# Sequential redesign of a minibinder against a Dietzia oxidoreductase

The target is an oxidoreductase from Dietzia, and the sequence used may be a single domain of it.

Target sequence: MGIEAYLEPETLVSVPGLLLVAFDGEWTRRPVGDVATARKLADELEIPLYDAMETGYPDRMRLFEEVRISRERKERARRLREQMRGNDH

Starting binder sequence: MSASEDLEEIEELLEELAEVKDPKEYASIMKKIKKLLKEIAKKSSKKAGLVVVLLNYIEVDDDGEIDEEEKAEAIRLLRKGVKMMKKAAA

Structure prediction before any mutation:
């Protein structure tokens, strides 16, 4: 399984988006001018395109986010602790 | 052994992991879980991405002591991943 694309619809405050999800759940989001442009890009890249409103987001992305948040929480706590140790003098 | 059977075995190992106090035993159980996760990825392309996420997370090794907070978080994330993998087979 490679990269998959998810089309996100236009909202009152945003243009349509194209969410690219890698095999390992890592993702990036790119704004697109319209749906036709997103479809053309997915076709050129030869990657599957889904409608996020119909399919939802893939679980590998959700789990990736859980892991990322967990790691960031640990790293922030460690960095704060190091700063406090350095400020004890 | 099927991917479903591998997932059930991981759940049993996670129950054991929650009770373990010995760092060597903890590391041993985690190695068994990693091995089973790798087998699942070989048996199911639909689950392979979830396996990779979990394997990238649990590369943290065994040292002299177990941080109970880190243990609890690892178990929580592994259980979440197993639940997602069970759903993917449906």
């Amino acid at each position: 399984m490679g990269i998959e694309a998810y089309l996100e619809p236009e909202t009152l405050v945003s243009v349509p988006g194209l969410l690219l999800v890698a095999f390992d759940g890592e993702w990036t989001r790119r704004p697109v001018g319209d749906v036709a442009t997103a479809r053309k890009l997915a076709d050129e890249l030869e990657i599957p395109l889904y409608d996020a409103m119909e399919t939802g987001y893939p679980d590998r992305m959700r789990l990736f986010e859980e892991v990322r948040i967990s790691r960031e929480r640990k790293e922030r706590a460690r960095r704060l602790r190091e700063q406090m140790r350095g400020n004890d003098h | 052994m099927s991917a479903s059977e591998d997932l059930e075995e991981i759940e049993e190992l996670l129950e054991e992991l929650a009770e373990v106090k010995d760092p060597k035993e903890y590391a041993s159980i985690m190695k068994k879980i990693k091995k089973l996760l790798k087998e699942i990825a070989k048996k199911s392309s639909k689950k392979a991405g979830l396996v990779v996420v979990l394997l990238n997370y649990i590369e943290v090794d065994d040292d002299g002591e177990i941080d109970e907070e880190e243990k609890a978080e690892a178990i929580r994330l592994l259980r979440k991943g197993v639940k997602m993998m069970k759903k993917a087979a449906a």

All structures and binding outcomes below are computed, not measured, and may be wrong.

## 1. N56W, R76G, M84N

The first mutant changes three binder residues of the starting design, which serves as the baseline. N56, on helix 3, makes a hydrogen bond to target R71 through its backbone. R76, on helix 4, forms a salt bridge with target E66, and M84, further along the same helix, rests against target D59 and L63. The mutations put a large aromatic ring at 56, no side chain at 76 and a short polar amide at 84.

The mutant is inferior to the baseline by the predicted score, and the starting design is retained. W56 keeps the backbone hydrogen bond and reaches F64, V67, R68 and R71. G76, however, has no lasting contact with the target, and N84 makes only slight contact with D59 and L63. The loss of a charge pair and of a hydrophobic contact probably outweighs the gain at 56, although the three effects cannot be separated.

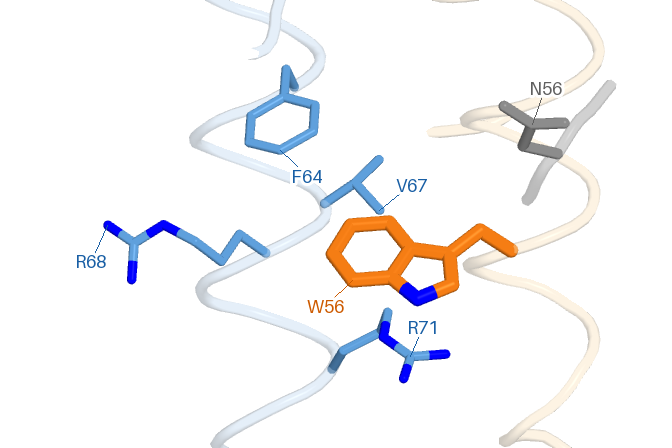
Close-up of N56W, with the old side chain in gray, the new one in orange and target residues F64, V67, R68 and R71 in blue. These views use one predicted model apiece and draw its polar contacts as dashes; the text follows the consensus of the predictions, so the two can differ.

## 2. A48Y, N56Y

Both mutations lie on helix 3 of the binder and introduce tyrosine. A48 is a small residue in contact with target F23, and N56 again contributes its backbone hydrogen bond to R71.

This mutant is also inferior by the score, so the baseline does not change. The model does not place the mutant reliably against the target, and no new contacts can be read from it. Two bulky rings may simply be hard to fit where small or medium side chains stood, but the contacts neither confirm this nor show which tyrosine matters more.

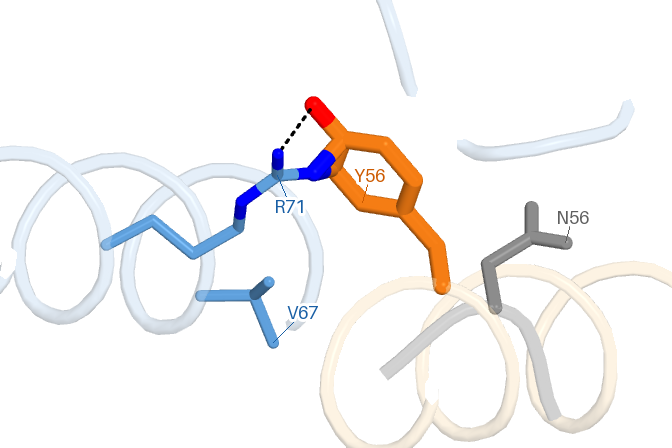
Close-up of N56Y, with target residues V67 and R71 drawn.

## 3. N56Q, E73D, G81Q

Here the mutations are milder in character. N56Q lengthens an amide by one carbon. E73D shortens an acid on helix 4 that hydrogen-bonds to target S70 and lies against it. G81Q adds a polar side chain at a helix 4 position that only grazes target L63.

By the score the mutant is far inferior, and the starting design remains the baseline. Once more the predicted placement is too uncertain for contacts to be assigned. The chemistry at 56 and 73 is largely conserved, so the size of the drop is not explained, and the blame cannot be assigned to any one of the three.

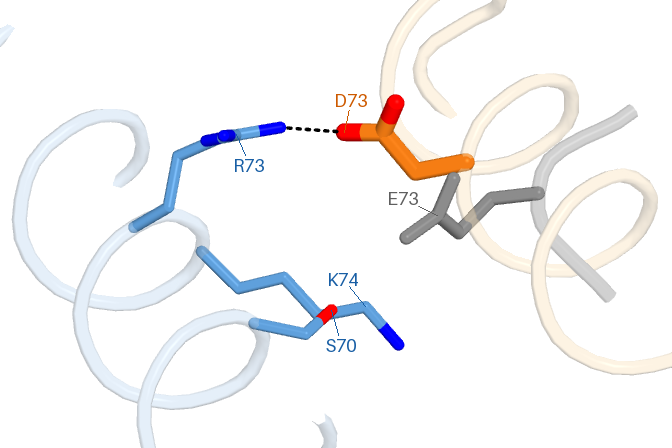
Close-up of E73D, with target residues S70, R73 and K74 drawn.

## 4. V60S, K80L

V60 lies near the end of helix 3 and has no lasting contact with the target. K80, on helix 4, lies against target E66 and forms a salt bridge with it. The mutations exchange a hydrophobic residue for a small polar one at 60, and a charged residue for a hydrophobic one at 80.

The mutant is superior by the score and becomes the new baseline. S60 now hydrogen-bonds to target R71, while L80 touches both L63 and E66. The salt bridge from position 80 is lost, and binder R76 comes near target R73, which carries the same charge. A plausible reading is that the polar contact at 60 and the hydrophobic contact with L63 more than compensate, but the two mutations are not tested apart.

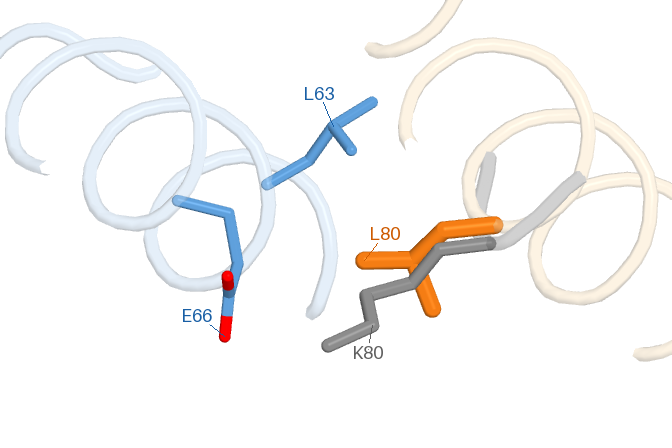
Close-up of K80L, with target residues L63 and E66 drawn.

## 5. E70I, E73S, L77F

Three helix 4 residues change together on the new baseline. E70 has only a marginal contact with target K74. E73 hydrogen-bonds to S70, lies against it and also forms a salt bridge with target R73. L77 covers E66 and V67.

The result is far inferior by the score, and the baseline carrying S60 and L80 stays in place. The model gives no trustworthy position for the new side chains. Two of the mutations remove negative charge facing basic target residues, which may well contribute, but the effect of the larger ring at 77 cannot be isolated.

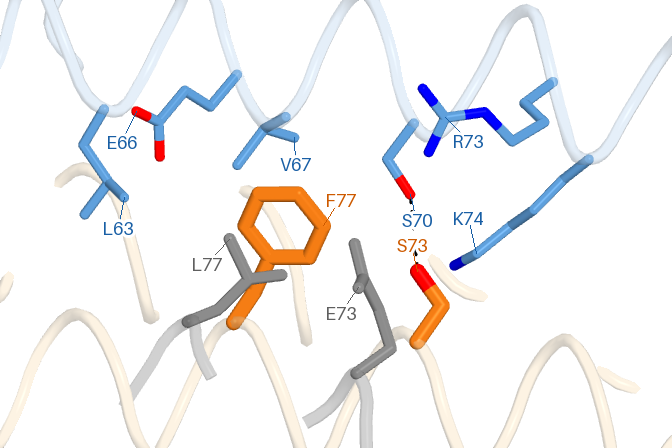
Close-up of L77F and E73S, with target residues L63, E66, V67, S70, R73 and K74 drawn.

## 6. G49Y, Y57I, K87H

G49, on helix 3, is only lightly in contact with target F23 and R60. Y57, on the same helix, covers target V67. K87, near the end of helix 4, pairs with D59 through a salt bridge while also lying close to R62, a residue of its own charge. The mutations add a large ring at 49, remove one at 57 and weaken the positive charge at 87.

This mutant is far inferior by the score and is not carried forward. Its placement is again unreliable, so the contacts offer no explanation. The jump from glycine to tyrosine is the largest change in size and a possible cause, no more than that.

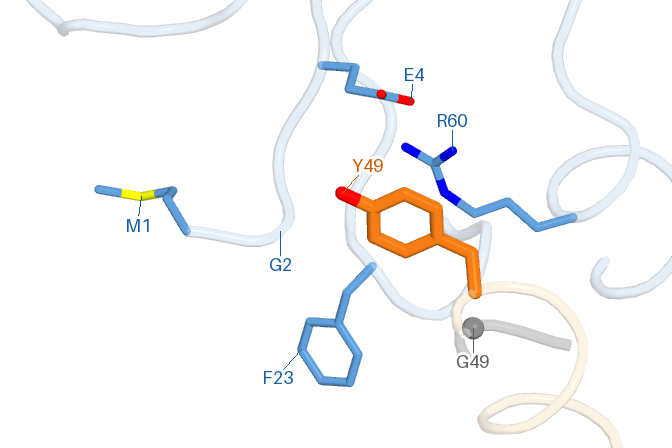
Close-up of G49Y, with target residues M1, G2, E4, F23 and R60 drawn.

## 7. N56L, L77F

This mutant pairs a hydrophobic replacement at 56 with a phenylalanine at 77. In the baseline, N56 holds R71 through its backbone, and L77 lies against E66 and V67.

The score is far inferior, and the baseline is unchanged. No contacts can be assigned with confidence. Leucine removes a polar side chain close to the charged R71, and phenylalanine is bulkier than the leucine it replaces; either could be unfavorable, and the pair does not distinguish them.

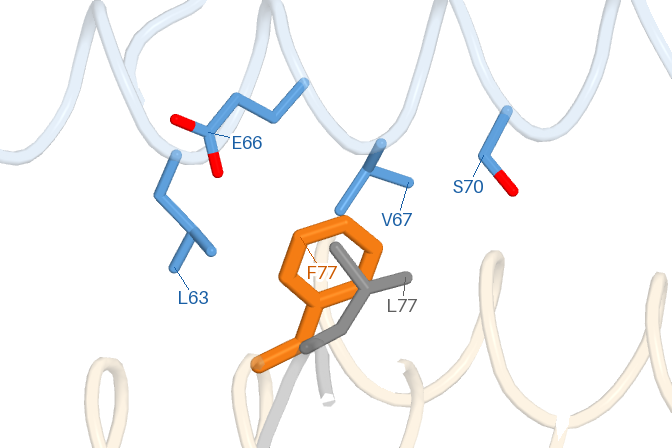
Close-up of L77F, with target residues L63, E66, V67 and S70 drawn.

## 8. E73H

A single mutation now tests position 73 on its own. In the baseline, E73 makes a hydrogen bond to S70, touches it, and forms a salt bridge with R73. Histidine is polar but lacks the negative charge.

The mutant is inferior by the score, and E73 is kept. H73 still lies against R73, but the hydrogen bond and the salt bridge are gone. Small gains elsewhere, V53 against D24 and E70 against K74, do not make up for this. The loss of the acid's charge next to a basic residue is the likely reason.

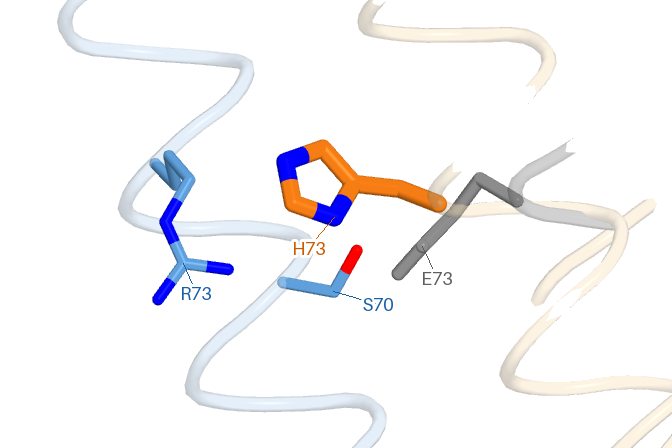
Close-up of E73H, with target residues S70 and R73 drawn.

## 9. E73D

The same glutamate is replaced by aspartate, which keeps the negative charge on a shorter side chain. The contacts at stake are the same: the hydrogen bond to S70, the packing against it and the salt bridge with R73.

The score is essentially level with the baseline, which is retained. D73 preserves both the hydrogen bond and the salt bridge, losing only the closer packing against S70, while E70 gains contact with K74. This suggests that the acid itself matters more here than its length. It also makes E73D an unlikely main cause of the large drop in the earlier N56Q, E73D, G81Q mutant, although that one was built on a different baseline.

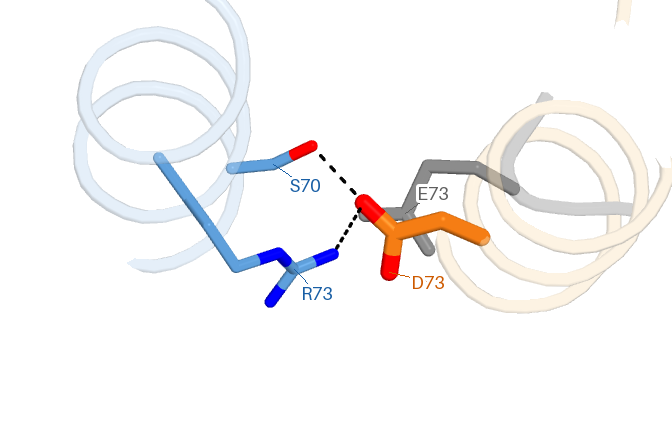
Close-up of E73D, with target residues S70 and R73 drawn.

## 10. E70M

E70, one helical turn before E73, has a marginal contact with target K74. Methionine is of similar length but uncharged.

There is no appreciable change by the score, and the baseline stands. M70 makes no lasting contact with the target. Since the glutamate contributes little contact in this baseline, little is lost with it.

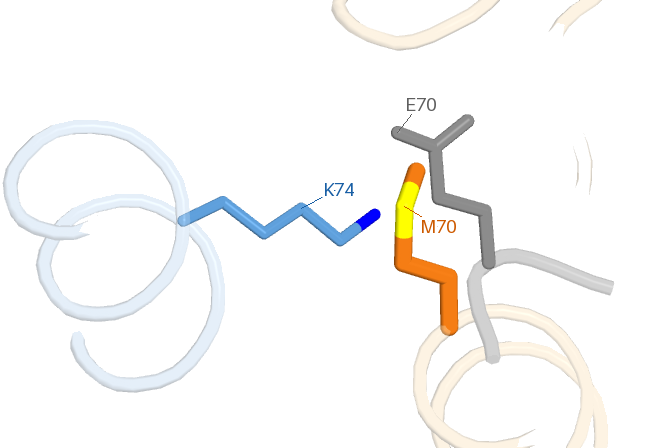
Close-up of E70M, with target residue K74 drawn.

## 11. L54Y

L54, in the middle of helix 3, lies against target L63, one hydrophobic side chain on another. The mutation replaces it with a larger aromatic residue that carries a polar hydroxyl.

The mutant is far inferior by the score, and L54 remains. Y54 has no lasting contact with the target, so the contact with L63 disappears. The bulkier side chain probably does not fit where leucine does.

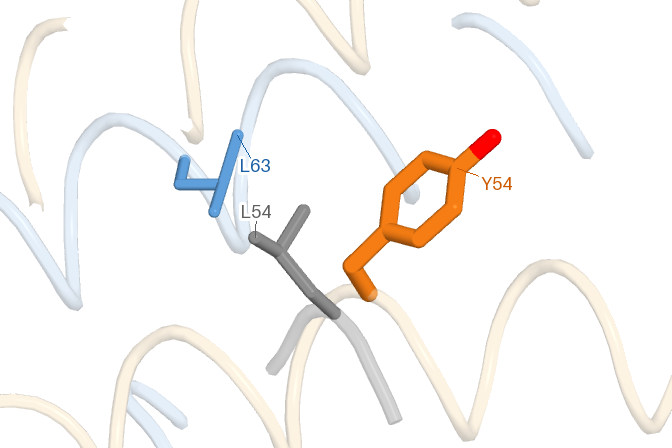
Close-up of L54Y, with target residue L63 drawn.

## 12. E73I

Position 73 is tested once more, this time with a purely hydrophobic side chain in place of the glutamate that engages S70 and R73.

The outcome is far inferior by the score, and the baseline is kept. I73 has only faint contact with S70 and R73, and V52 on helix 3 also loses its contact with D24. Isoleucine can neither hydrogen-bond through its side chain nor pair with a positive charge, which likely accounts for much of the loss.

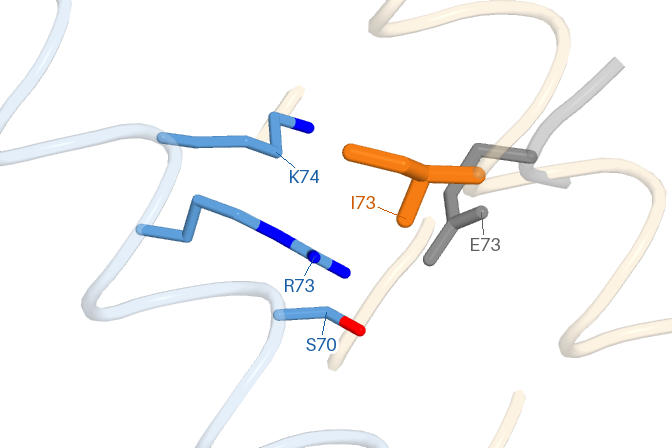
Close-up of E73I, with target residues S70, R73 and K74 drawn.

## 13. G49N, L50H

Two neighbors at the start of helix 3 change. G49 has light contact with F23 and R60, while L50 covers D59, R60 and L63. Both replacements are polar.

By the score the mutant is inferior, and the baseline does not move. Locally the contacts look no poorer: N49 lies more firmly against F23 and R60, and H50 keeps all three of its partners. V53 and E70 even gain contacts with D24 and K74. The backbone hydrogen bond from N56 to R71 is lost, however, and the polar histidine may suit L63 less well than leucine. The contacts give only a partial explanation.

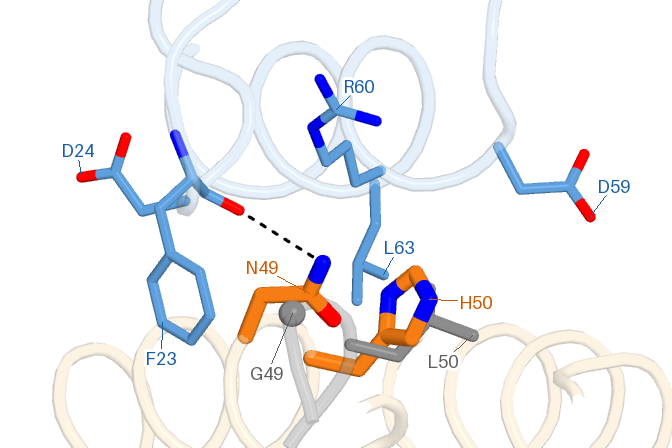
Close-up of L50H and G49N, with target residues F23, D24, D59, R60 and L63 drawn.

## 14. V52R

V52, on helix 3, touches F23 and D24, both in loops of the target. The mutation replaces a small hydrophobic residue with a long, positively charged one.

The mutant is superior by the score and becomes the new baseline. R52 touches the same two residues, F23 and D24, so the list of contacts alone does not explain the gain. The likely reason is charge: arginine brings a positive group close to the acidic D24.

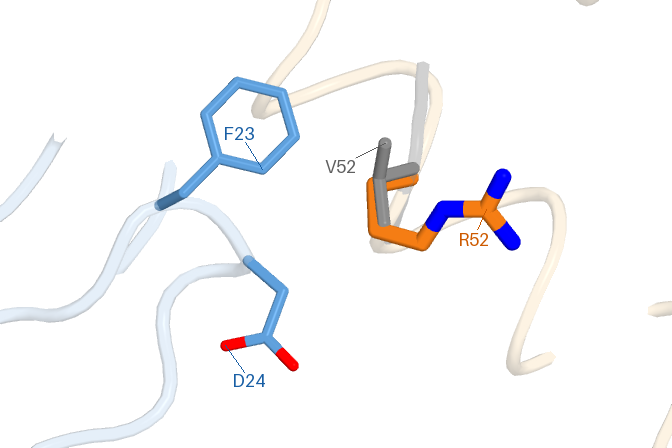
Close-up of V52R, with target residues F23 and D24 drawn.

## 15. L50K, L80D

Two leucines become charged. L50 lies against D59, R60 and L63, and L80, introduced earlier, against L63 and E66.

The mutant is inferior by the score, and the baseline with R52 is retained. K50 still touches R60 and L63 but no longer D59. D80 sits near E66, which shares its negative charge, and K87 loses its salt bridge with D59; V53 gains contact with V67. Repulsion between D80 and E66, together with the loss of hydrophobic contact, is a reasonable explanation, though the shares of the two mutations are unknown.

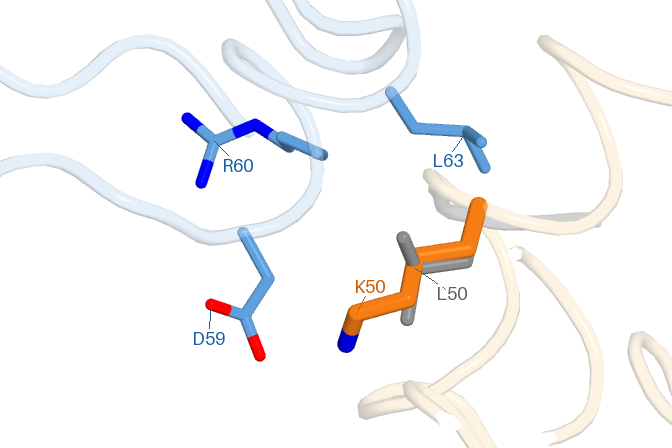
Close-up of L50K, with target residues D59, R60 and L63 drawn.

## 16. L50Y, V53I, Y57L

Three positions on helix 3 change together. L50 covers D59, R60 and L63; V53 lies against D24, L63 and F64; Y57 covers V67. The mutations bring an aromatic ring to 50, a slightly larger aliphatic side chain to 53 and an aliphatic one in place of the ring at 57.

This mutant is superior by the score and replaces the baseline. Y50 keeps D59 and R60 but gives up L63. I53 extends its contacts to D24, R60, L63, F64 and V67, and L57 still covers V67. Elsewhere, R52 now forms a salt bridge with D24, S60 touches R71, and L80 exchanges E66 for R62. A48 loses F23, and R76 is no longer crowded by R73. The broader hydrophobic contact of I53 probably helps, but no single mutation can be given the credit.

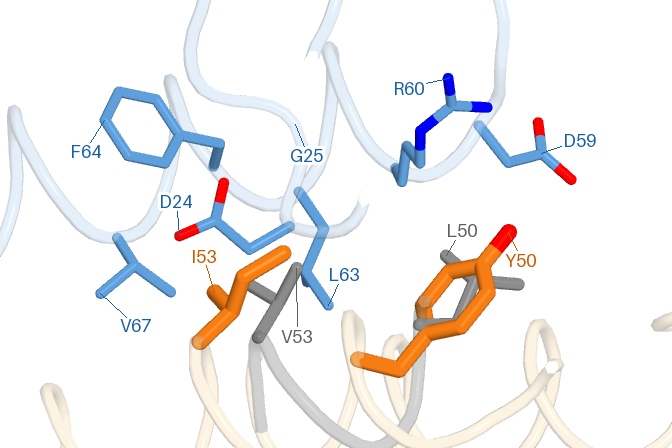
Close-up of V53I and L50Y, with target residues D24, G25, D59, R60, L63, F64 and V67 drawn.

## The final design

The last mutant is the best of the series. It carries L50Y, V52R, V53I, Y57L, V60S and K80L, and its predicted score is far superior to that of the starting design.

Final binder sequence: MSASEDLEEIEELLEELAEVKDPKEYASIMKKIKKLLKEIAKKSSKKAGYVRILLNLIESDDDGEIDEEEKAEAIRLLRLGVKMMKKAAA

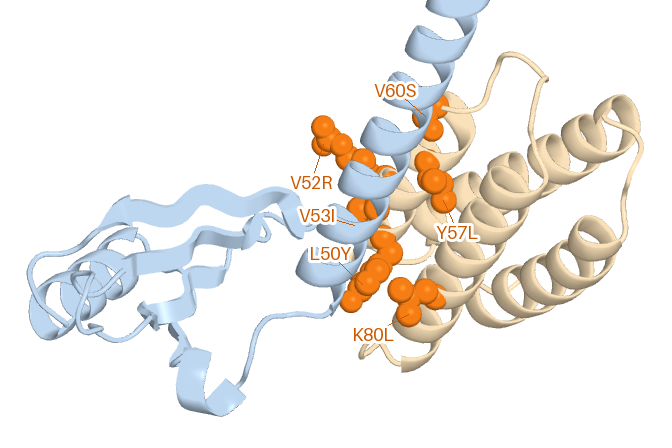
The whole final complex, target in pale blue and binder in pale orange, with the side chains that differ from the start shown as orange spheres.

## What this target favors in a binder

The predictions favor a two-helix interface with a hydrophobic center and charged edges. At the center, binder positions 53, 54 and 57 on helix 3 and 77, 80 and 84 on helix 4 meet target L63, F64 and V67 and their neighbors. Aliphatic side chains, or methionine at 84, suit this surface. Leucine at 54 has the clearest support, since tyrosine alone there is strongly unfavorable. Position 57 is less certain: leucine belongs to a successful combination and isoleucine to a failed one. Phenylalanine at 77 appears only in failed combinations, so it is a risk rather than a proven fault.

At the edges, charge should complement the target. Position 73 needs an acid to engage S70 and R73: aspartate serves about as well as glutamate, whereas histidine and isoleucine alone do not. Position 52 favors arginine beside D24, and R76 pairs with E66. An acid at 80, near E66, is best avoided. Position 70 tolerates the loss of its charge, at least when changed to methionine.

Other lessons are weaker. Serine at 60 and tyrosine at 50 are favored only as parts of combinations, and every replacement of N56 occurs in a failed one, which argues for leaving it alone without proving it essential. Large residues at 48 and 49 are likewise doubtful, since each is tested only alongside other mutations.